# Interface edits in a minibinder against a bacterial DUF5615 domain-containing protein

Target sequence: MSFLADESCDFSVIHALRSVGYPVKAVAEIYPSLPDEMVLELAVAENRLLITEDKDFGEWVFAHQHAMMGVLLIRYPASMRASMVAAVIDLIEGHATELDSSFTVLEPGRARIRKKFKD

Starting binder: QRQIIISQLKYLRYKLKKAKSKKEKKAILKQAKELFKLYDKKFGEYFKYGNGGDDDYDDNEIYAELAYLPQ

In silico complex, binder last:
Amino acid sequence: MSFLADESCDFSVIHALRSVGYPVKAVAEIYPSLPDEMVLELAVAENRLLITEDKDFGEWVFAHQHAMMGVLLIRYPASMRASMVAAVIDLIEGHATELDSSFTVLEPGRARIRKKFKD
Amino acid sequence: QRQIIISQLKYLRYKLKKAKSKKEKKAILKQAKELFKLYDKKFGEYFKYGNGGDDDYDDNEIYAELAYLPQ
Repeated sequence: MSFLADESCDFSVIHALRSVGYPVKAVAEIYPSLPDEMVLELAVAENRLLITEDKDFGEWVFAHQHAMMGVLLIRYPASMRASMVAAVIDLIEGHATELDSSFTVLEPGRARIRKKFKD
Repeated sequence: QRQIIISQLKYLRYKLKKAKSKKEKKAILKQAKELFKLYDKKFGEYFKYGNGGDDDYDDNEIYAELAYLPQ
């Protein structure tokens, strides 16, 4: 499983994932100032799980109809960075299959992974 | 029953895309929140752990959930 971290994603998350052995592209390192829609297109094109802390992500993806990639939305206060990082690693290692192509919210002591809707 | 709720949510997604006022958007988001809560309760098709409140959907999460509905 590989990841794309947008510019809102704290680097401690990126570093921890790389340290465990996961491939992570960080927009801030490679494509600074890349427009948001191109970040989403890159995640789809390279089949990467998008990691973001942007509070407006849901409204943005709704408006632009780019709900084709898996997304991990992290919602942690700045004071809880260490537990945030540990929670991200635990979630990914425990639920990788469920995270693929899913919208996921991770908060302190809580994760919601939307299972695929059945037709 | 599952398909009925999903169809209602898809209709709310359509209405939200067409809505012009903040008041209309808020009403649609509130309806969608209630339907997602009902769907989760009836079918358990949302992985969740921890003891955070079950009514913690905010508007941003509802927008995302609607966007991720099947076409």

The site spans a target helix bearing Phe62, strands bearing Phe103 and several arginines, and a tail bearing Phe117. The 71-residue binder meets it with three helices, loops, and a strand that pairs with target Ala111 and Ile113. All structures and binding changes here are computed predictions, unconfirmed by measurement.

## Helix 3 and the loop before it

It would seem that D56Q with A67V leaves predicted affinity lower. In helix 3, binder Val67 keeps the packing on target Val61 and Phe62 and adds target Ala67, while loop position 56 only grazes the target either way. These contacts do not explain the loss, and the starting design stays.

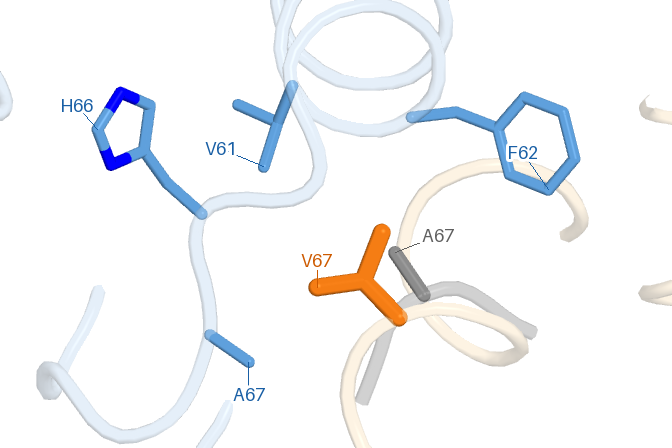
A67V beside target Val61, Phe62, His66 and Ala67, with the old side chain gray, the new one orange and target residues blue. Dashes in these pictures mark polar contacts in a single prediction; the discussion ignores those that don't recur across predictions.

When Y57E goes into the binder, predicted affinity roughly holds. Loop residue Tyr57 lies against target Arg112 and hydrogen-bonds to Arg114, whereas glutamate only brushes Arg114. Its negative charge may compensate near these arginines. The edit is not kept.

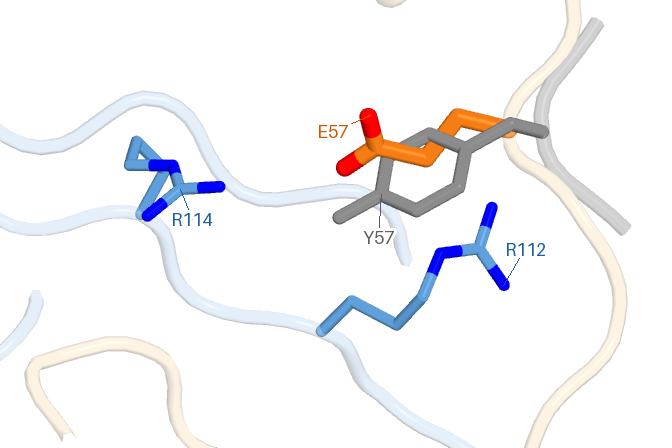
Y57E beside target Arg112 and Arg114.

As for Y57W with E61W, the variant is predicted to bind much like the best design so far. Binder Trp57 still rests on target Arg112 but loses the hydrogen bond to Arg114. In helix 3, position 61 trades salt bridges with target Arg75 and Arg112 for packing against them and Phe103. Added packing may offset the lost polar bonds, and neither edit is kept.

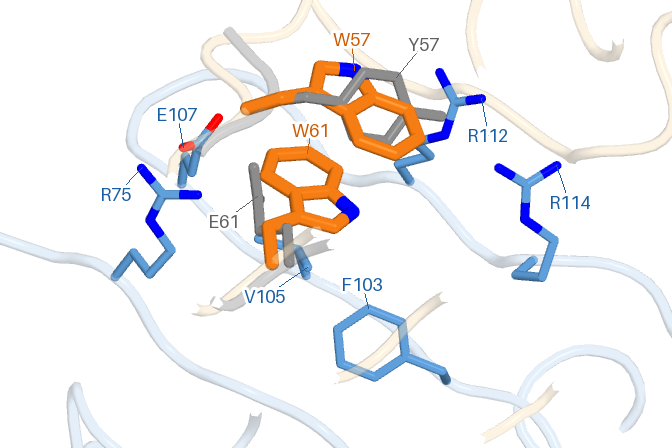
E61W and Y57W among target Arg75, Phe103, Val105, Arg112 and Arg114.

When N60Q is applied, modelled binding strengthens. Binder Asn60, early in helix 3, hydrogen-bonds to the backbone of target Lys55, Gly58 and Glu59. The longer glutamine gives up the Lys55 bond but packs along this stretch and bonds to the Glu59 side chain, so its reach plausibly helps. Binder Tyr49 also gains contact with target His95. N60Q is carried forward.

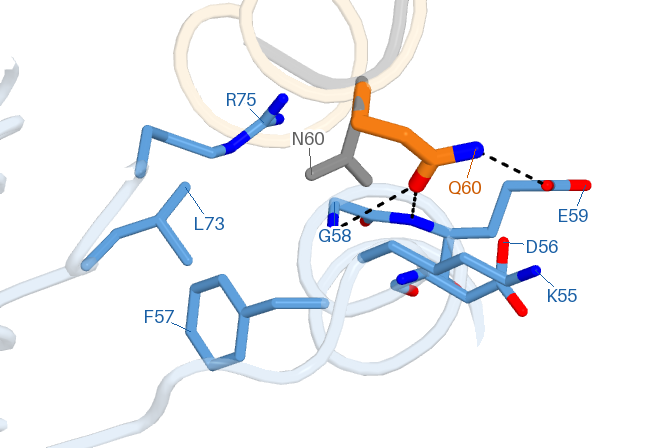
N60Q beside target Lys55, Asp56, Gly58 and Glu59.

## The strand, the tail and the helical contacts

The prediction for Y49S with A64V is a large loss. On the binder strand, Tyr49 contacts target His95 and pairs with the Ala111 backbone, while serine holds no lasting contact. The binder sits differently, with position 64 moving from target Phe103 to His95, Glu98 and Ile113. Either edit could drive the shift, and both are dropped.

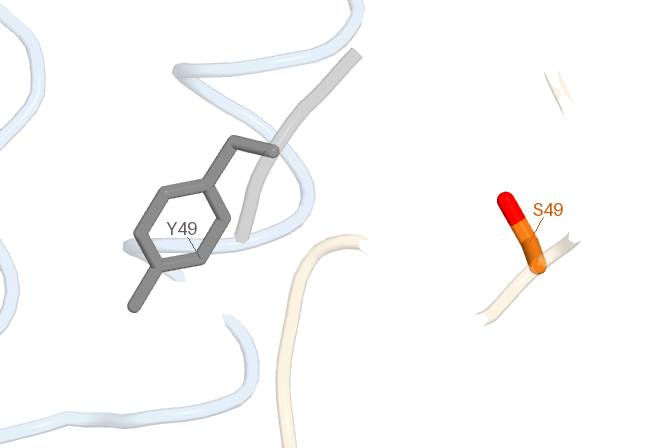
Y49S with the old binder laid onto the new pose, where no target residue is near enough to draw.

Y57W with P70W appears to leave predicted affinity far lower. Beforehand, binder Tyr57 contacts target Arg112 and Arg114, and Pro70 in the binder's tail rests on target Phe117. The variant cannot be placed reliably, so its contacts are unknown. The earlier tolerance of Trp57 casts suspicion on replacing the compact, rigid proline, without isolating it. Neither edit is kept.

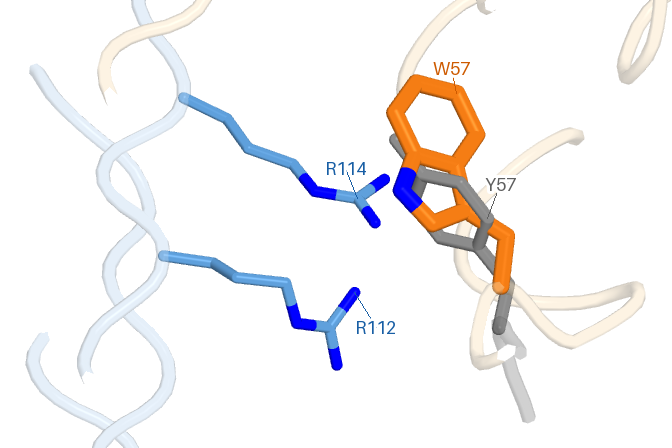
Y57W beside target Arg112 and Arg114.

With E65M in the binder, computed affinity stays about level. Methionine in helix 3 preserves the packing on target Phe103 and lies against Arg114 in place of a salt bridge. Binder Glu45 loses its backbone bond to target Lys115. Nonpolar contact may substitute for the charge pair, but Glu65 is retained.

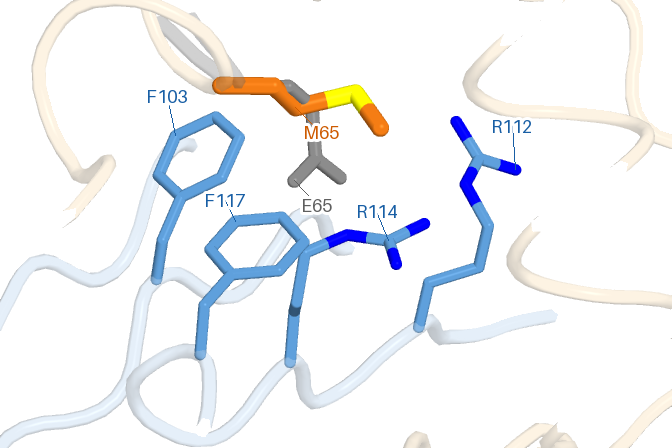
E65M among target Phe103, Arg112, Arg114 and Phe117.

As for K17R with Y49V, the variant is predicted to bind more tightly. In helix 1, binder Arg17 keeps lysine's contact with target Phe62, adds a hydrogen bond to its backbone and reaches Gln65. Binder Val49 loses the hydrogen bond to target His95 but still packs there and pairs with Ala111. Arginine's reach and valine's preference for strands could both contribute, and both edits are carried forward.

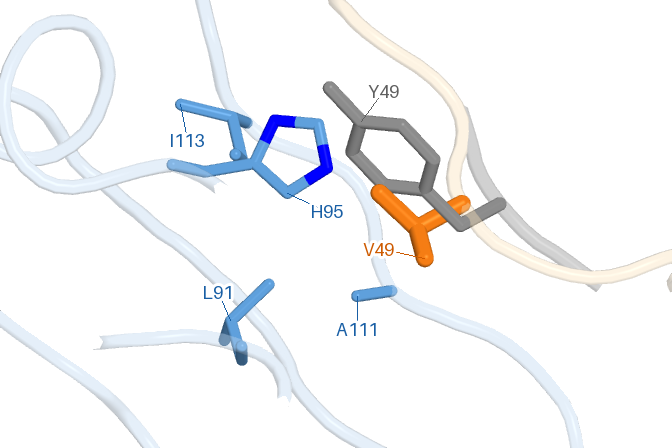
Y49V among target Leu91, His95, Ala111 and Ile113.

The predicted result for Y63K is a loss of affinity. Like tyrosine, lysine at this helix 3 position lies against target Gly58, Glu59 and Phe62. It adds a salt bridge to Glu59, but binder Gln60 loses its hold on that residue. The lysine may compete with Gln60 while offering Phe62 no aromatic partner. Tyr63 stays.

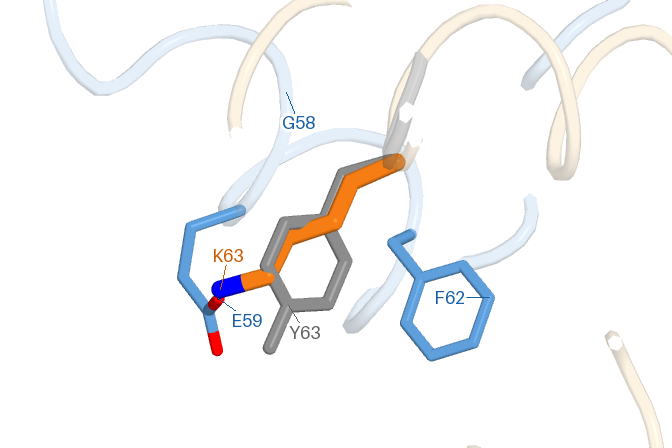
Y63K beside target Gly58, Glu59 and Phe62.

It would seem that K48V leaves modelled affinity lower. This binder strand position only skims target Ala111 as lysine, and Arg110 and Ala111 as valine. Binder Tyr57 comes away from target Arg112, but the contacts offer no clear explanation. Lys48 stays.

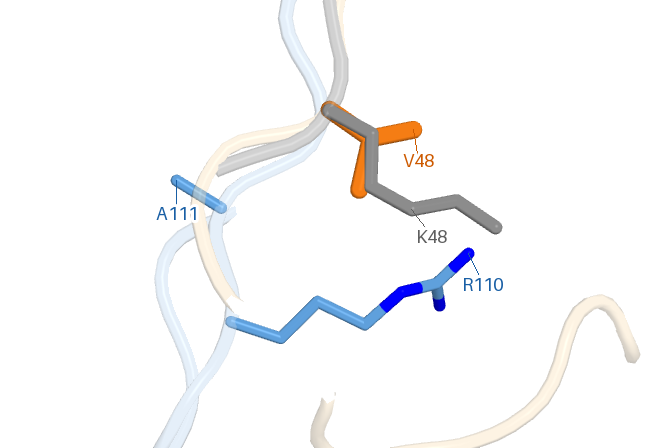
K48V beside target Arg110 and Ala111.

When A64V goes in alone, predicted affinity falls. Valine keeps alanine's contact with target Phe103 and adds Phe57 and Gly58. However, binder Glu61 loses its salt bridge to target Arg75, and binder Tyr68 loses its bond to target Met69 and its packing on Val71. The branched side chain probably nudges helix 3 out of its fit, and Ala64 stays.

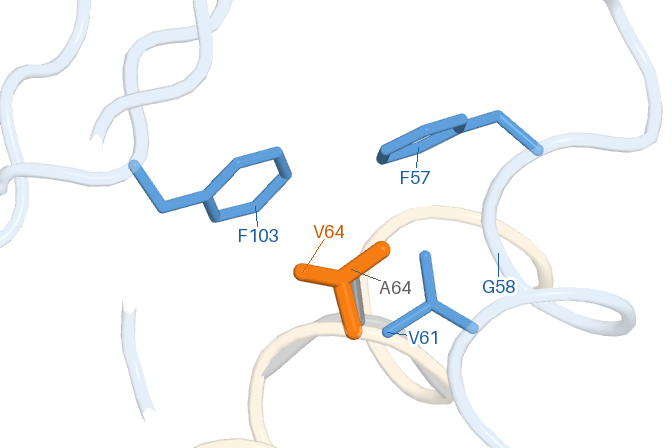
A64V among target Phe57, Gly58, Val61 and Phe103.

## The strand's flanking loops and the face of helix 3

As for F47Y with D55R, the variant is expected to bind more tightly. Binder Tyr47 repeats phenylalanine's contacts with target Glu98, Ile113 and Lys115. In the binder loop, Asp55 has no stable partner, whereas Arg55 forms a salt bridge with target Glu107 and a backbone hydrogen bond to Arg112. These may outweigh repulsion from target Arg75, Arg110 and Arg112, though neither edit is tested alone. Both are carried forward.

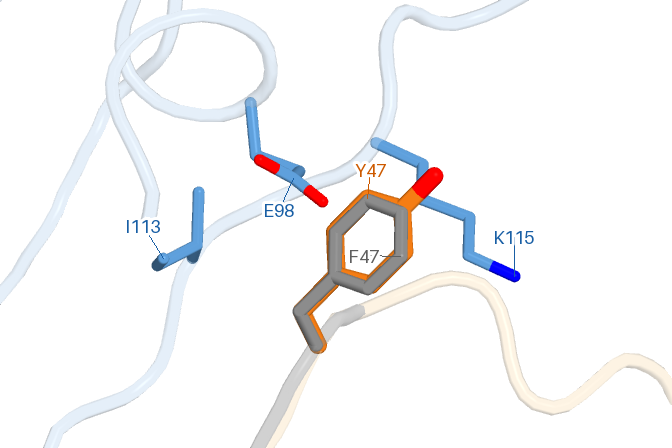
F47Y beside target Glu98, Ile113 and Lys115.

When Y47W and E65K are applied, modelled binding weakens. Binder Trp47 keeps the same partners as tyrosine. Binder Lys65 loses the packing on target Phe103 and replaces the Arg114 salt bridge with a close like charge. Repulsion is a plausible cause, although the larger ring may contribute. Both edits are dropped.

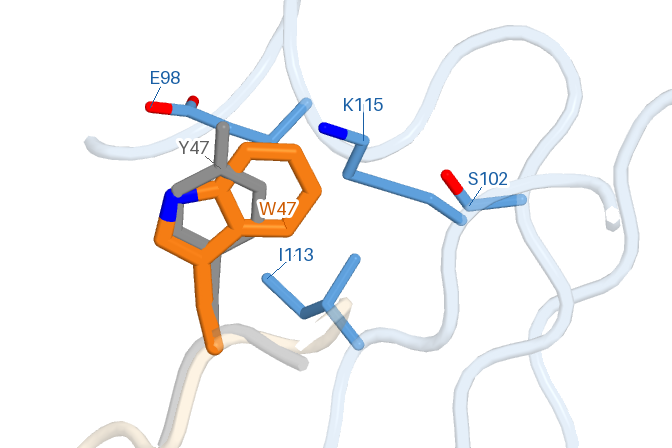
Y47W beside target Glu98, Ser102, Ile113 and Lys115.

The binding prediction for E45K with Y63V is a loss. Binder Glu45, just before the strand, makes backbone hydrogen bonds with target Arg114 and Lys115, which lysine does not sustain. The smaller Val63 no longer reaches target Glu59, and binder Leu66 leaves target Phe62. Either region could account for the result, and neither edit is kept.

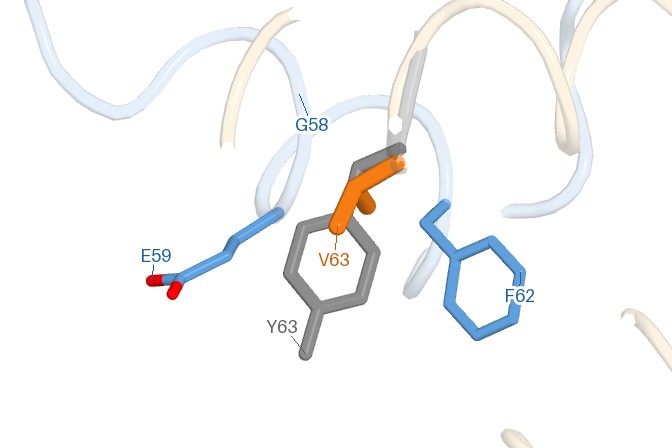
Y63V beside target Gly58, Glu59 and Phe62.

Y63M with E65N appears to leave computed affinity lower. Binder Met63 retains tyrosine's partners, though Gln60 loses its bond to the target Glu59 side chain. Binder Asn65 hydrogen-bonds to target Arg114 but gives up the salt bridge and the Phe103 contact. Since methionine is tolerated at 65, lost packing may matter more there than lost charge. The two effects cannot be separated, and both edits are dropped.

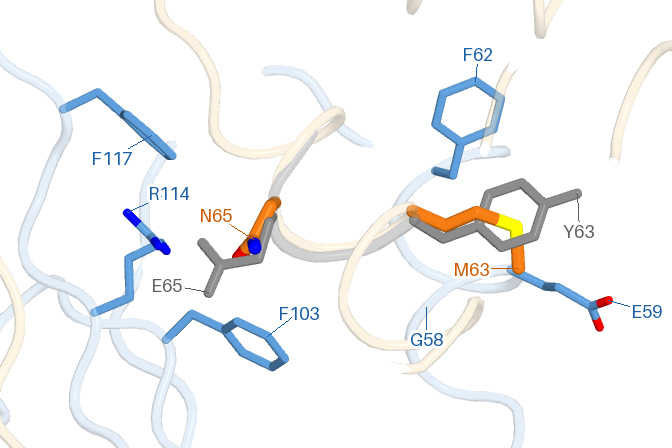
Y63M and E65N among target Glu59, Phe62, Phe103 and Arg114.

With Y47W and P70K in the binder, predicted affinity falls sharply. Binder Tyr47 starts against target Glu98, Ile113 and Lys115, and Pro70 against target Phe117, but no dependable arrangement emerges for the variant. Both variants that replace Pro70 behave this way, while Trp47 stays docked in its other pairing, which suggests that the proline matters. Neither edit is kept.

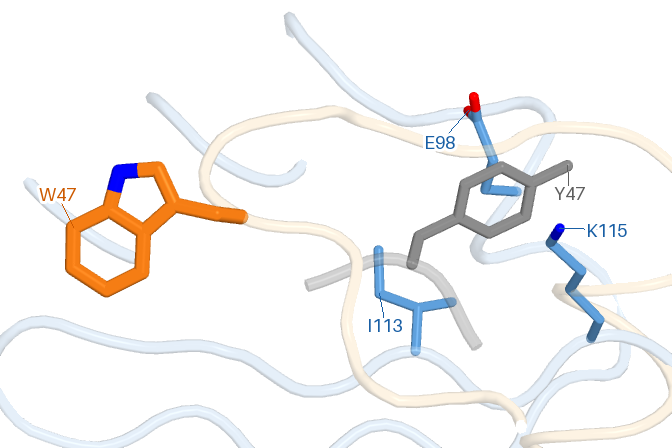
Y47W beside target Glu98, Ile113 and Lys115, with the variant laid onto the earlier design's pose.

As for Y68D, the variant is predicted to bind far more loosely. Binder Tyr68, late in helix 3, nestles among target Ala67, Met69, Val71 and Phe103 and hydrogen-bonds to the Met69 backbone. Aspartate touches only target Met68, and binder Arg17 loses its bond to target Phe62. A short, charged side chain probably leaves this nonpolar pocket unfilled. Tyr68 stays.

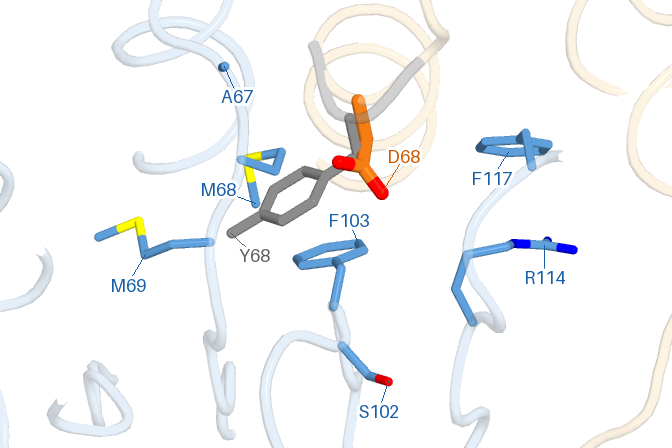
Y68D among target Ala67, Met68, Met69 and Phe103.

## The whole interface

The best design overall carries K17R, F47Y, Y49V, D55R and N60Q. It is predicted to bind far better than the start, with a confidently modelled interface.

Final binder: QRQIIISQLKYLRYKLRKAKSKKEKKAILKQAKELFKLYDKKFGEYYKVGNGGDRDYDDQEIYAELAYLPQ

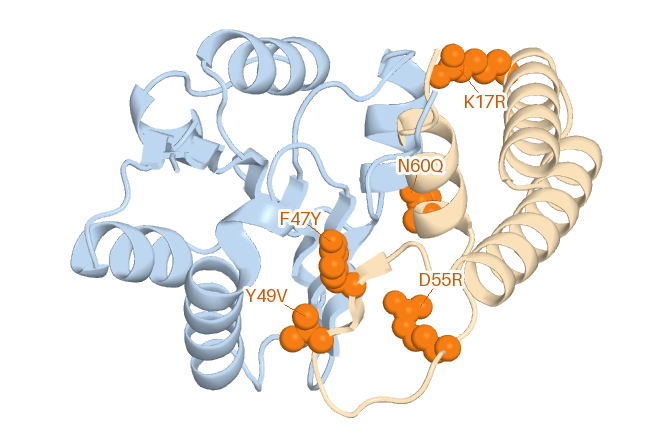
The final complex, with the target pale blue, the binder pale orange and side chains that differ from the start as orange spheres.

The predictions favor a closely fitted helix 3. On the binder, this means glutamine at 60 to reach target Glu59, tyrosine at 63 against target Phe62, a small alanine at 64, and tyrosine at 68 in the pocket beside target Phe103. Position 65 accepts glutamate or methionine, both long enough to lie against that same Phe103.

They also favor a binder strand paired with target Ala111 and Ile113, with tyrosine or phenylalanine at 47 and a side chain at 49, such as valine, that packs against target His95. Binder Pro70 is best left against target Phe117. Arginines at binder positions 17 and 55 add polar bonds, though each is supported only as part of a pair. Positions 57 and 61 appear more permissive.

The predictions disfavor aspartate at binder position 68, lysine at 63, and valine at 48 or 64. Evidence from paired edits also argues against replacing Pro70, and against serine at 49, lysine at 45, and lysine or asparagine at 65. A new contact seems to offer little here when it costs neighbouring residues theirs.